Engineer: The target is a Knr4/Smi1-like domain-containing protein from Alphaproteobacteria, possibly a single domain of it: MTMEEILKTLSEDNGAMIVRPASSKDLAQCQKDMAEIEMHPVPQGYIDFLREVNGFAWNGIEFFSTDQVTDPESNYTLLDIVTANEDFAEYNDDLPDCVLLGRADDDLYVYNTANSKYEVLDFTGHDVMEDYDTFDALFENVVSPRMITGDEE

The starting design is a 63-residue minibinder: MTREEYKRKKKEIKKELSPFIEKMRKKYRKNPNFRSDPELRKEFYKFQKELRERLKEAEKRLQ

The two are predicted to dock like this:
């Protein structure tokens, strides 16, 4: 499924947290804050995602927003990318070339500046499980398998 | 040992740690915001780092 198809499907009744588009001001401040913690800048492919969806949470999958967001109905809180990367760098000093974009229970979703790939890492071992040329490809391949398709009546 | 055989044995070691991993996940899943909470998210990262160190120690036995 394409990212557009996934987001349309999940926006209806699946309990997905799909956050409103980021403004240009949100994105500029986010990149400034990333620089202040001495992290690599957010890659353009993820910036493009944030312009459409400024944060995503569904079925244990998270992609971080420019600002922390709490869903008032569920009280679920999605962390911002800057805080997530500050923590990531502190506890994962063996990954200095990576920008953390998201995560699941067993996975880290990163952009690797050393090879310009979007990678799915094993959370514990840091083995590269999959890599992709675009963020859209990473998103589609981690989200699609968890969707209910072909539901019976 | 081949690269693929090494990866398979590393996965087997991680599987041996699975009951410990699951116990810790159950602890944190009782708080749905553990990933964003300032204290709990640090605890979780420390746990993950300790687990990674145990995996590295076990890997030394694989030669």
């Amino acid at each position: 499924m394409t990212m557009e198809e996934i987001l349309k499907t999940l926006s209806e009744d699946n309990g997905a947290m799909i956050v409103r588009p980021a403004s240009s001001k949100d994105l500029a401040q986010c990149q400034k804050d990333m620089a202040e913690i001495e992290m690599h800048p957010v890659p353009q492919g993820y910036i493009d995602f944030l312009r459409e969806v400024n944060g995503f949470a569904w079925n244990g999958i998270e992609f971080f927003s420019t600002d922390q967001v709490t869903d008032p109905e569920s009280n679920y809180t999605l962390l911002d990318i800057v805080t997530a990367n500050e923590d990531f760098a502190e506890y994962n000093d063996d990954l200095p070339d990576c920008v953390l974009l998201g995560r699941a229970d067993d996975d880290l979703y990163v952009y690797n500046t050393a090879n310009s790939k979007y990678e799915v890492l094993d959370f514990t071992g840091h083995d590269v499980m999959e890599d992709y040329d675009t963020f859209d490809a990473l998103f589609e391949n981690v989200v699609s398998p968890r969707m209910i398709t072909g539901d019976e009546e | 040992m081949t690269r693929e055989e090494y990866k398979r044995k590393k996965k087997e070691i991680k599987k041996e740690l699975s009951p410990f991993i699951e116990k810790m996940r159950k602890k944190y899943r009782k708080n749905p915001n553990f990933r964003s909470d300032p204290e709990l998210r640090k605890e979780f990262y420390k746990f993950q780092k300790e687990l990674r160190e145990r995996l590295k120690e076990a890997e030394k036995r694989l030669q």

What does the site look like?

Analyst: The binder presents two helices and their connecting loop. In helix 1, Lys10, Lys14 and Arg25 form salt bridges with the target's Asp127, Asp122 and Asp106. The loop lies against target Tyr76, Thr77, Leu79 and Arg103, while helix 2 covers target Asp87, Tyr91, Phe123 and Thr124. All structures and outcomes here are computed, and none has been measured.

Engineer: What do P19A in helix 1 and K46A in helix 2 do?

Analyst: They give a predicted gain, and this variant becomes the working design. Position 19 has no steady target contact either way, and Ala46 gives up most of the lysine's packing against target Tyr91. Elsewhere, binder Lys14, Leu17 and Ile21 pick up contacts. Removing a proline may steady their helix, but neither mutation is tested alone.

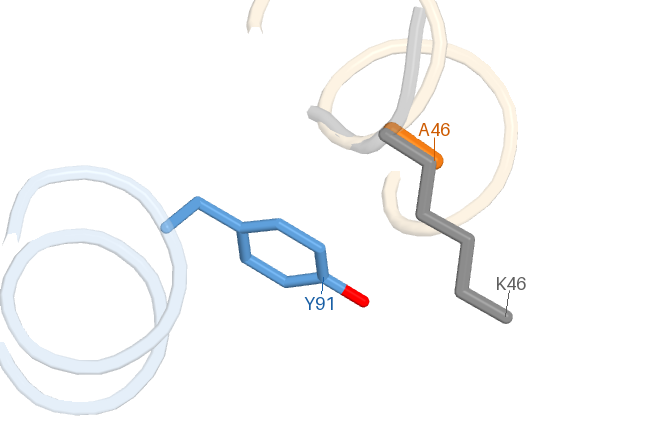
K46A beside target Tyr91, with the old side chain in gray, the new one in orange and target residues in blue. Only one of the repeated predictions is pictured each time, with dashes for its possible hydrogen bonds; the text goes by what most predictions agree on, which may be fewer bonds.

Engineer: What about R52H, further along helix 2?

Analyst: Computed binding goes up, so the mutation is kept. Arginine hydrogen-bonds to target Asn92, His126 and the Tyr91 backbone. Histidine bonds instead to target Asp94 and the Thr124 backbone, still resting against His126. The compact polar ring seems to fit this loop-lined patch better.

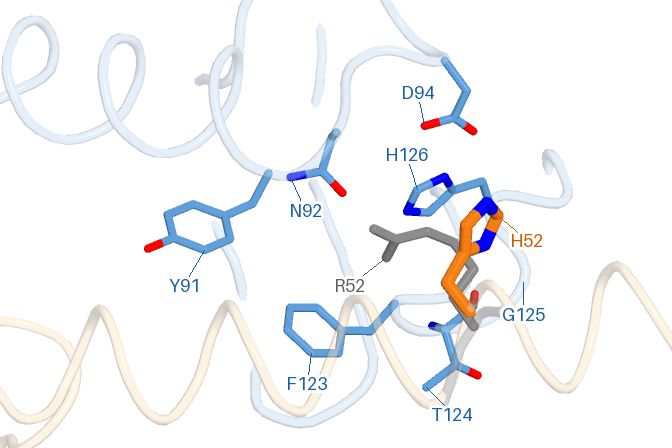
R52H among target Asn92, Asp94, Thr124 and His126.

Engineer: And Q48L, one turn earlier?

Analyst: The modelled interaction gets much weaker. Both side chains lie against target Phe123, but glutamine also hydrogen-bonds to its backbone and to target His126. A leucine side chain cannot make those bonds, which probably explains the loss.

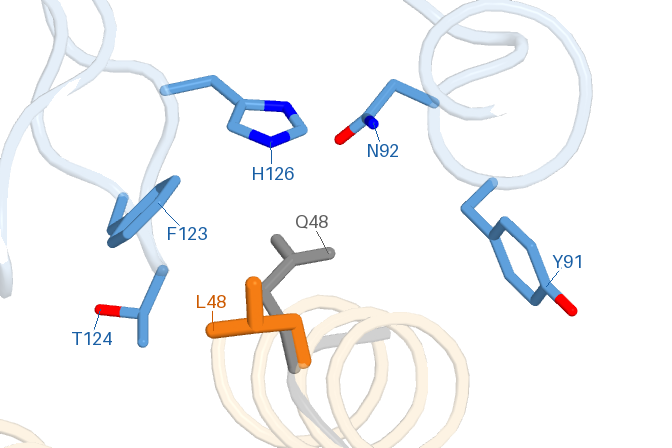
Q48L near target Phe123, Thr124 and His126.

Engineer: How does S36N in the loop fare with A46W in helix 2?

Analyst: Predicted affinity is far lower. Asn36 keeps serine's bond to the target's Thr77 backbone and trades packing on Thr77 and Leu79 for bonds to target Glu62 and Arg103. Meanwhile, binder Asn33 and Arg35 lose their hold on Glu62. Trp46, like alanine, only grazes target Tyr91. A disturbed loop network is a plausible cause, though the tryptophan may contribute.

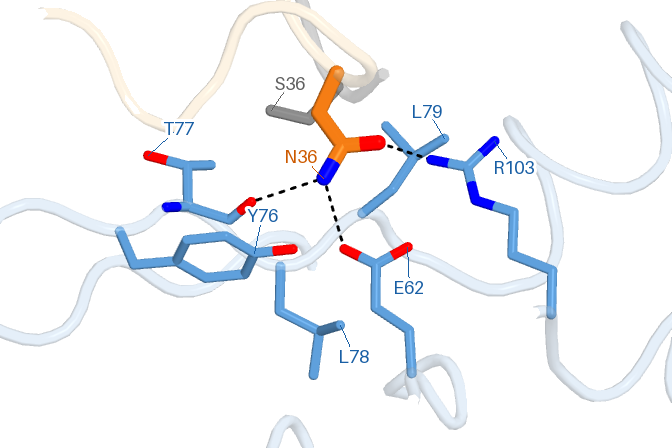
S36N with target Glu62, Thr77, Leu79 and Arg103.

Engineer: What happens with R35N, also in the loop?

Analyst: There is a large predicted loss. Arginine forms salt bridges with target Glu62 and Asp105 and lies against target Arg103 despite their like charges. Asparagine bonds to Glu62 and takes up target Thr77 and Leu79, where binder Ser36 loses contacts. It may be too short to cover Arg103, and appears to displace its neighbor instead.

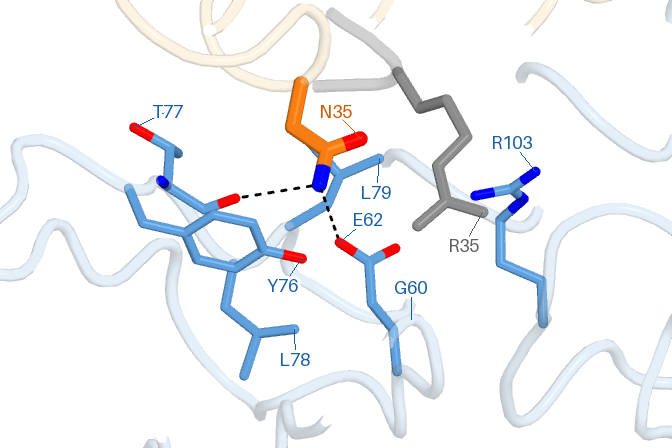
R35N near target Glu62, Thr77, Leu79 and Arg103.

Engineer: Suppose K14S and Q48F are made together, one in each helix?

Analyst: Computed binding goes down sharply. Ser14 loses lysine's salt bridges to target Asp106 and Asp122. Phe48 still meets target Phe123 but lacks glutamine's hydrogen bonds. That echoes Q48L, although either mutation could be costly here.

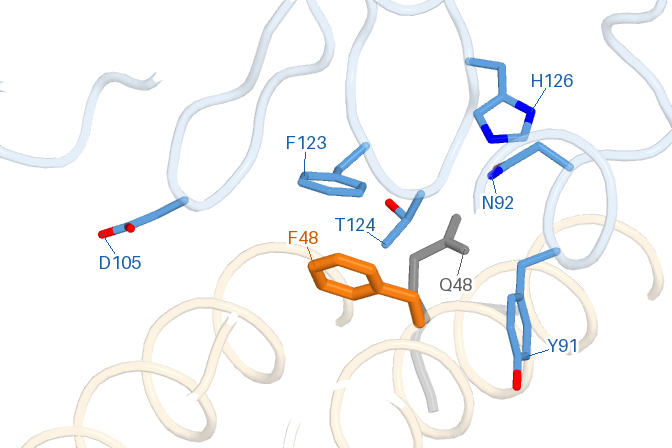
Q48F beside target Tyr91, Phe123 and His126.

Engineer: What does R41H do, early in helix 2?

Analyst: The predicted effect is strongly negative. Arg41 rests on target Leu79 and pairs with target Asp87. Histidine is shorter and mostly neutral, so it may be unable to do both. The variant cannot be placed reliably on the target, however, so its contacts are unknown.

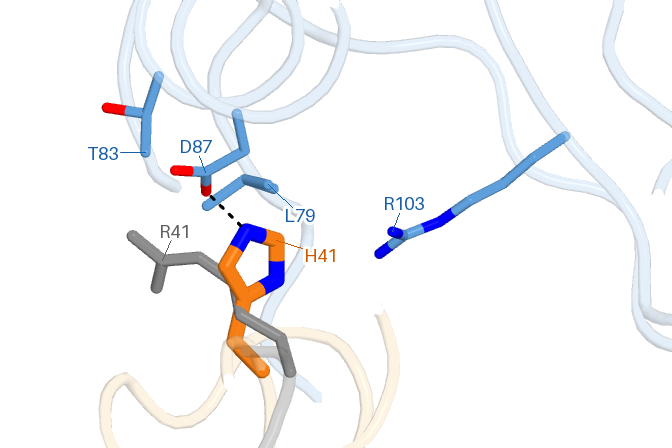
R41H with target Leu79, Thr83 and Asp87.

Engineer: How about R35S in the loop with L51M in helix 2?

Analyst: Predicted affinity is much lower. Ser35 hydrogen-bonds to target Glu62 and lies by target Leu78 and Leu79, giving up arginine's salt bridges and its contact with target Arg103. Met51 touches target Thr124 as leucine does. The resemblance to R35N suggests that a small polar residue suits position 35 poorly, though this pair doesn't isolate it.

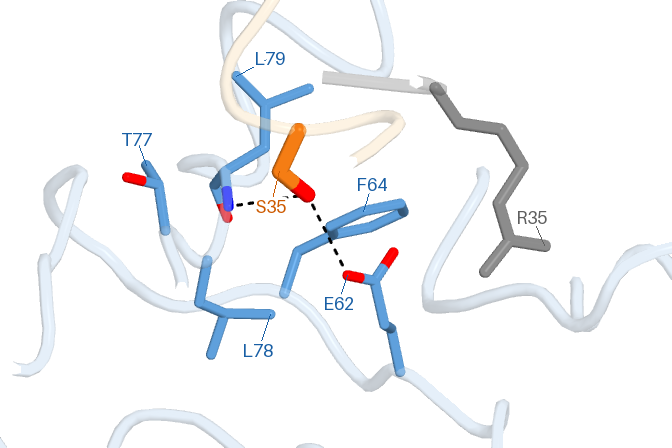
R35S near target Glu62, Leu78 and Leu79, with the old binder laid onto the new pose.

Engineer: And the loop mutation N33M with F44Q in helix 2?

Analyst: The pair brings a large predicted loss. Asn33 bonds to the target's Glu62 and Thr77 backbone and leans on its Tyr76, whereas methionine finds no lasting partner. Gln44 loses the aromatic contact with target Phe123. A polar anchor and a hydrophobic one vanish together, so their shares are unclear.

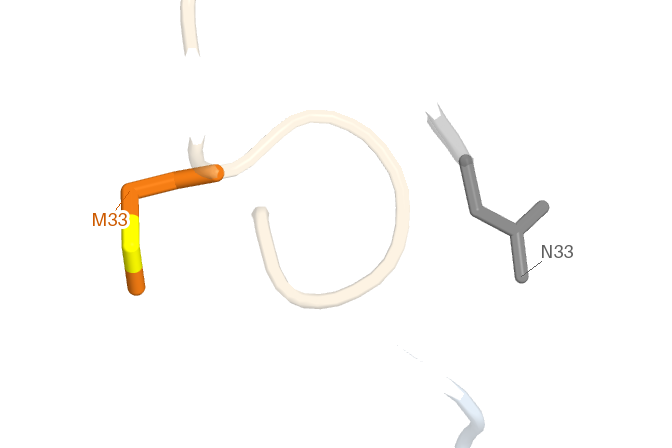
N33M with the old binder laid onto the new pose and no target residue close enough to draw.

Engineer: What comes of I21T and R25K in helix 1, plus F44R?

Analyst: The modelled interaction gets far weaker. Positions 21 and 25 keep their respective packing and salt bridge with target Asp105. Arg44 still touches target Phe123 and adds a bond to the Asp105 backbone, but binder Glu22 now sits near that like-charged aspartate, and Lys14 loses its bridge to target Asp106. Putting a charge in place of an aromatic ring may also cost something.

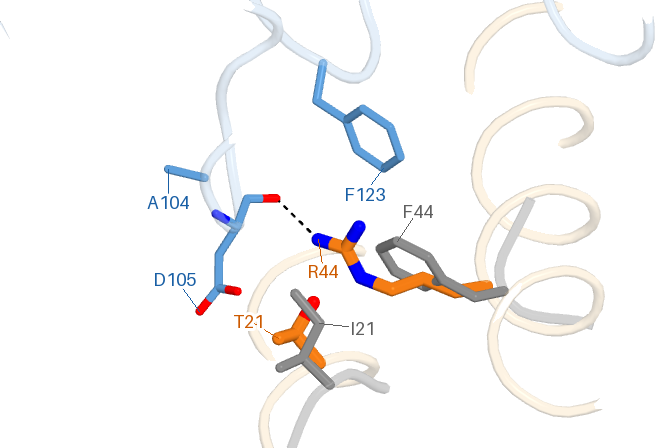
F44R and I21T around target Ala104, Asp105 and Phe123.

Engineer: What do N31G and R35F do together in the loop?

Analyst: Predicted affinity is higher, and both join the working design. Phe35 gives up arginine's salt bridges but settles against target Phe64, Leu79 and Arg103, without repelling the last. Gly31 only brushes target Asn75, while the asparagine has no steady contact. Alongside the asparagine and serine variants at 35, this suggests that bulk reaching Arg103 matters more than positive charge, though glycine's flexibility may help too.

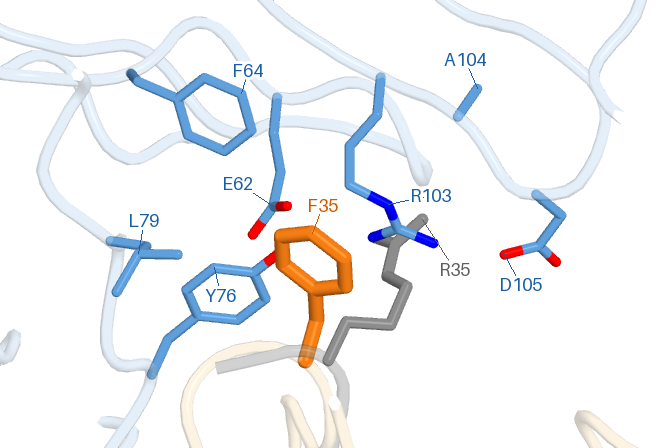
R35F among target Phe64, Leu79, Arg103 and Asp105.

Engineer: How do L17A, F44M and L51Q fare, across both helices?

Analyst: Computed binding goes down. Ala17 loses leucine's packing on target Asp106 and Phe123, touching target Thr124 instead. Met44 keeps contact with Phe123, while Gln51 retains little of leucine's contact with Thr124. Thinner hydrophobic cover over this target loop is a likely reason.

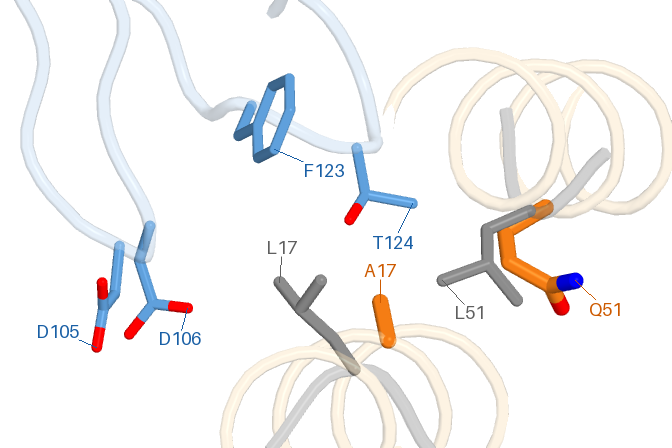
L17A and L51Q near target Asp106, Phe123 and Thr124.

Engineer: What about K14Q in helix 1 with R41S and Y45D in helix 2?

Analyst: The predicted loss is large, and no dependable pose emerges to show new contacts. In the working design, Lys14 and Arg41 pair with target aspartates, and Tyr45 lies on target Asp87, Phe88 and Tyr91. Removing two positive charges and replacing a ring with an acid plausibly suits this acidic surface poorly.

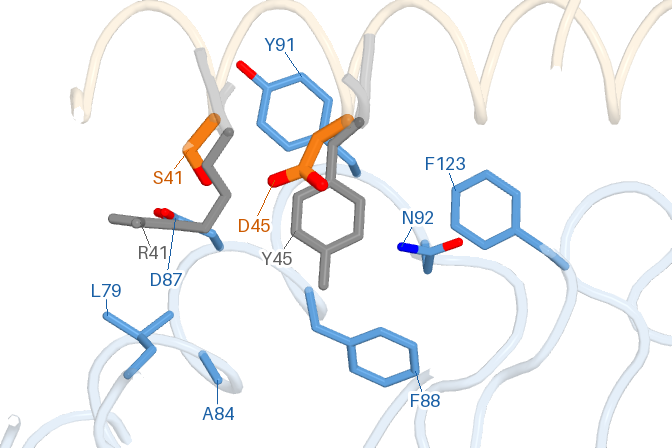
Y45D and R41S near target Leu79, Asp87, Phe88 and Tyr91, with the variant laid onto the earlier design's pose.

Engineer: And Y45W, Q48N and K49N, all in helix 2?

Analyst: The modelled interaction gets stronger, and all three are carried forward. Trp45 keeps tyrosine's contacts with target Phe88 and Tyr91, leaves Asp87, and reaches Asn92, Leu108 and Phe123. Asn48 retains the bond to the Phe123 backbone and trades bonds to target Asn92 and His126 for one to Thr124. Position 49 hardly meets the target either way, while binder Lys42 gains salt bridges to target Asp87 and Glu90. The larger ring may fill the hydrophobic patch better while the amide preserves polar bonding, but the credit belongs to the set.

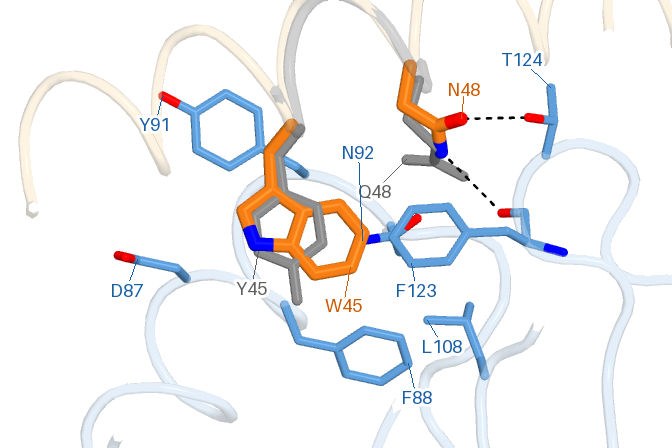
Y45W and Q48N among target Phe88, Tyr91, Leu108, Phe123 and Thr124.

Engineer: What happens with I13K, K14R and S18L in helix 1?

Analyst: Computed binding falls a long way. Position 13 stays at the fringe of target Thr124. Arg14 keeps the bridge to target Asp122 and adds one to Asp106, which Leu18 also newly touches. Binder Trp45, Ala46 and Asn48 each lose some packing, hinting at a shift in helix 2, but the contacts don't clearly explain so large a drop.

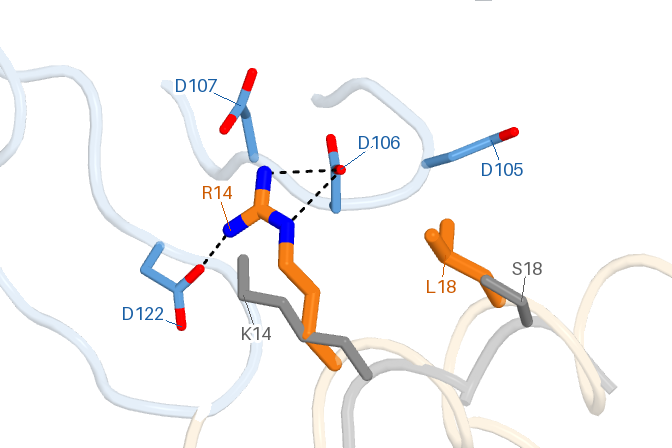
K14R and S18L beside target Asp106 and Asp122.

Engineer: How about I21K in helix 1 with K30I in the loop?

Analyst: The predicted effect is strongly negative. Lys21 replaces isoleucine's packing on target Asp105 with a salt bridge and a bond to its backbone. Ile30 loses a faint contact with target Asn75, binder Pro32 also leaves Asn75, and Lys42 loses target Glu90. The new polar contacts evidently don't ensure a gain, and the cause is uncertain.

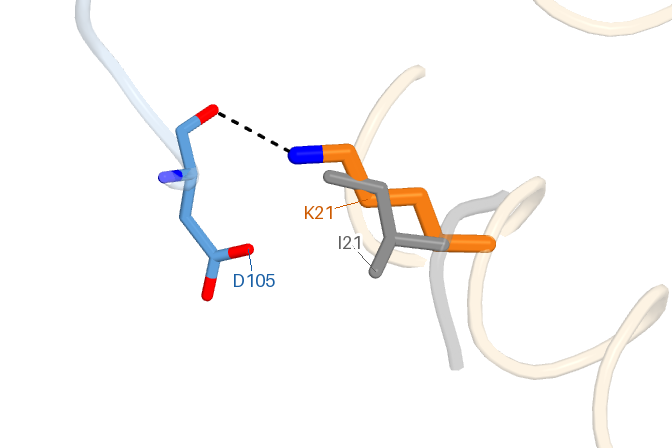
I21K next to target Asp105.

Engineer: Which design comes out best overall?

Analyst: The one carrying P19A, N31G, R35F, Y45W, K46A, Q48N, K49N and R52H. Its predicted affinity is far higher than the starting design's, and its interface is modelled with confidence. Its sequence is: MTREEYKRKKKEIKKELSAFIEKMRKKYRKGPNFFSDPELRKEFWAFNNELHERLKEAEKRLQ

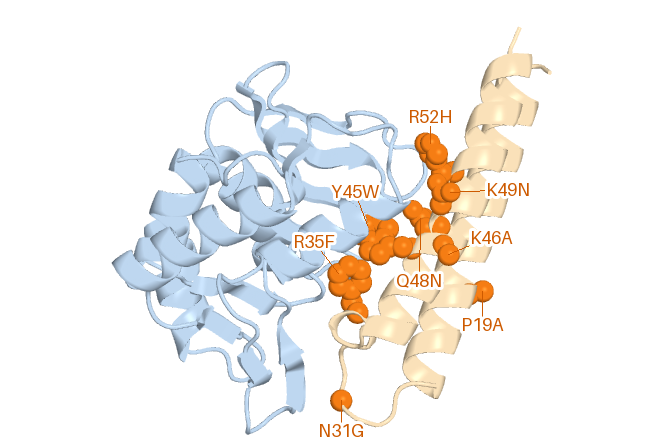
The final complex, with the target in pale blue, the binder in pale orange and side chains that differ from the start as orange spheres.

Engineer: So what does this target want from a binder?

Analyst: The predictions favor hydrophobic packing bordered by polar anchors. That means a bulky binder residue such as Phe35 over target Phe64, Leu79 and Arg103, a large aromatic such as Trp45 by target Phe88 and Tyr91, and binder Leu17 and Phe44 against target Phe123. For hydrogen bonds, they favor an amide at binder position 48, histidine at 52 and asparagine at 33. Binder Arg41 meets target Asp87, and the binder's Lys10, Lys14, Arg25 and Lys42 also pair with the acidic surface.

They disfavor small polar residues at 35, nonpolar ones at 48, polar or charged ones at 44, and losing Arg41. Extra salt bridges from helix 1 are no guarantee of a predicted gain. Single mutations support these conclusions only at 35, 41, 48 and 52, so the other preferences are more tentative.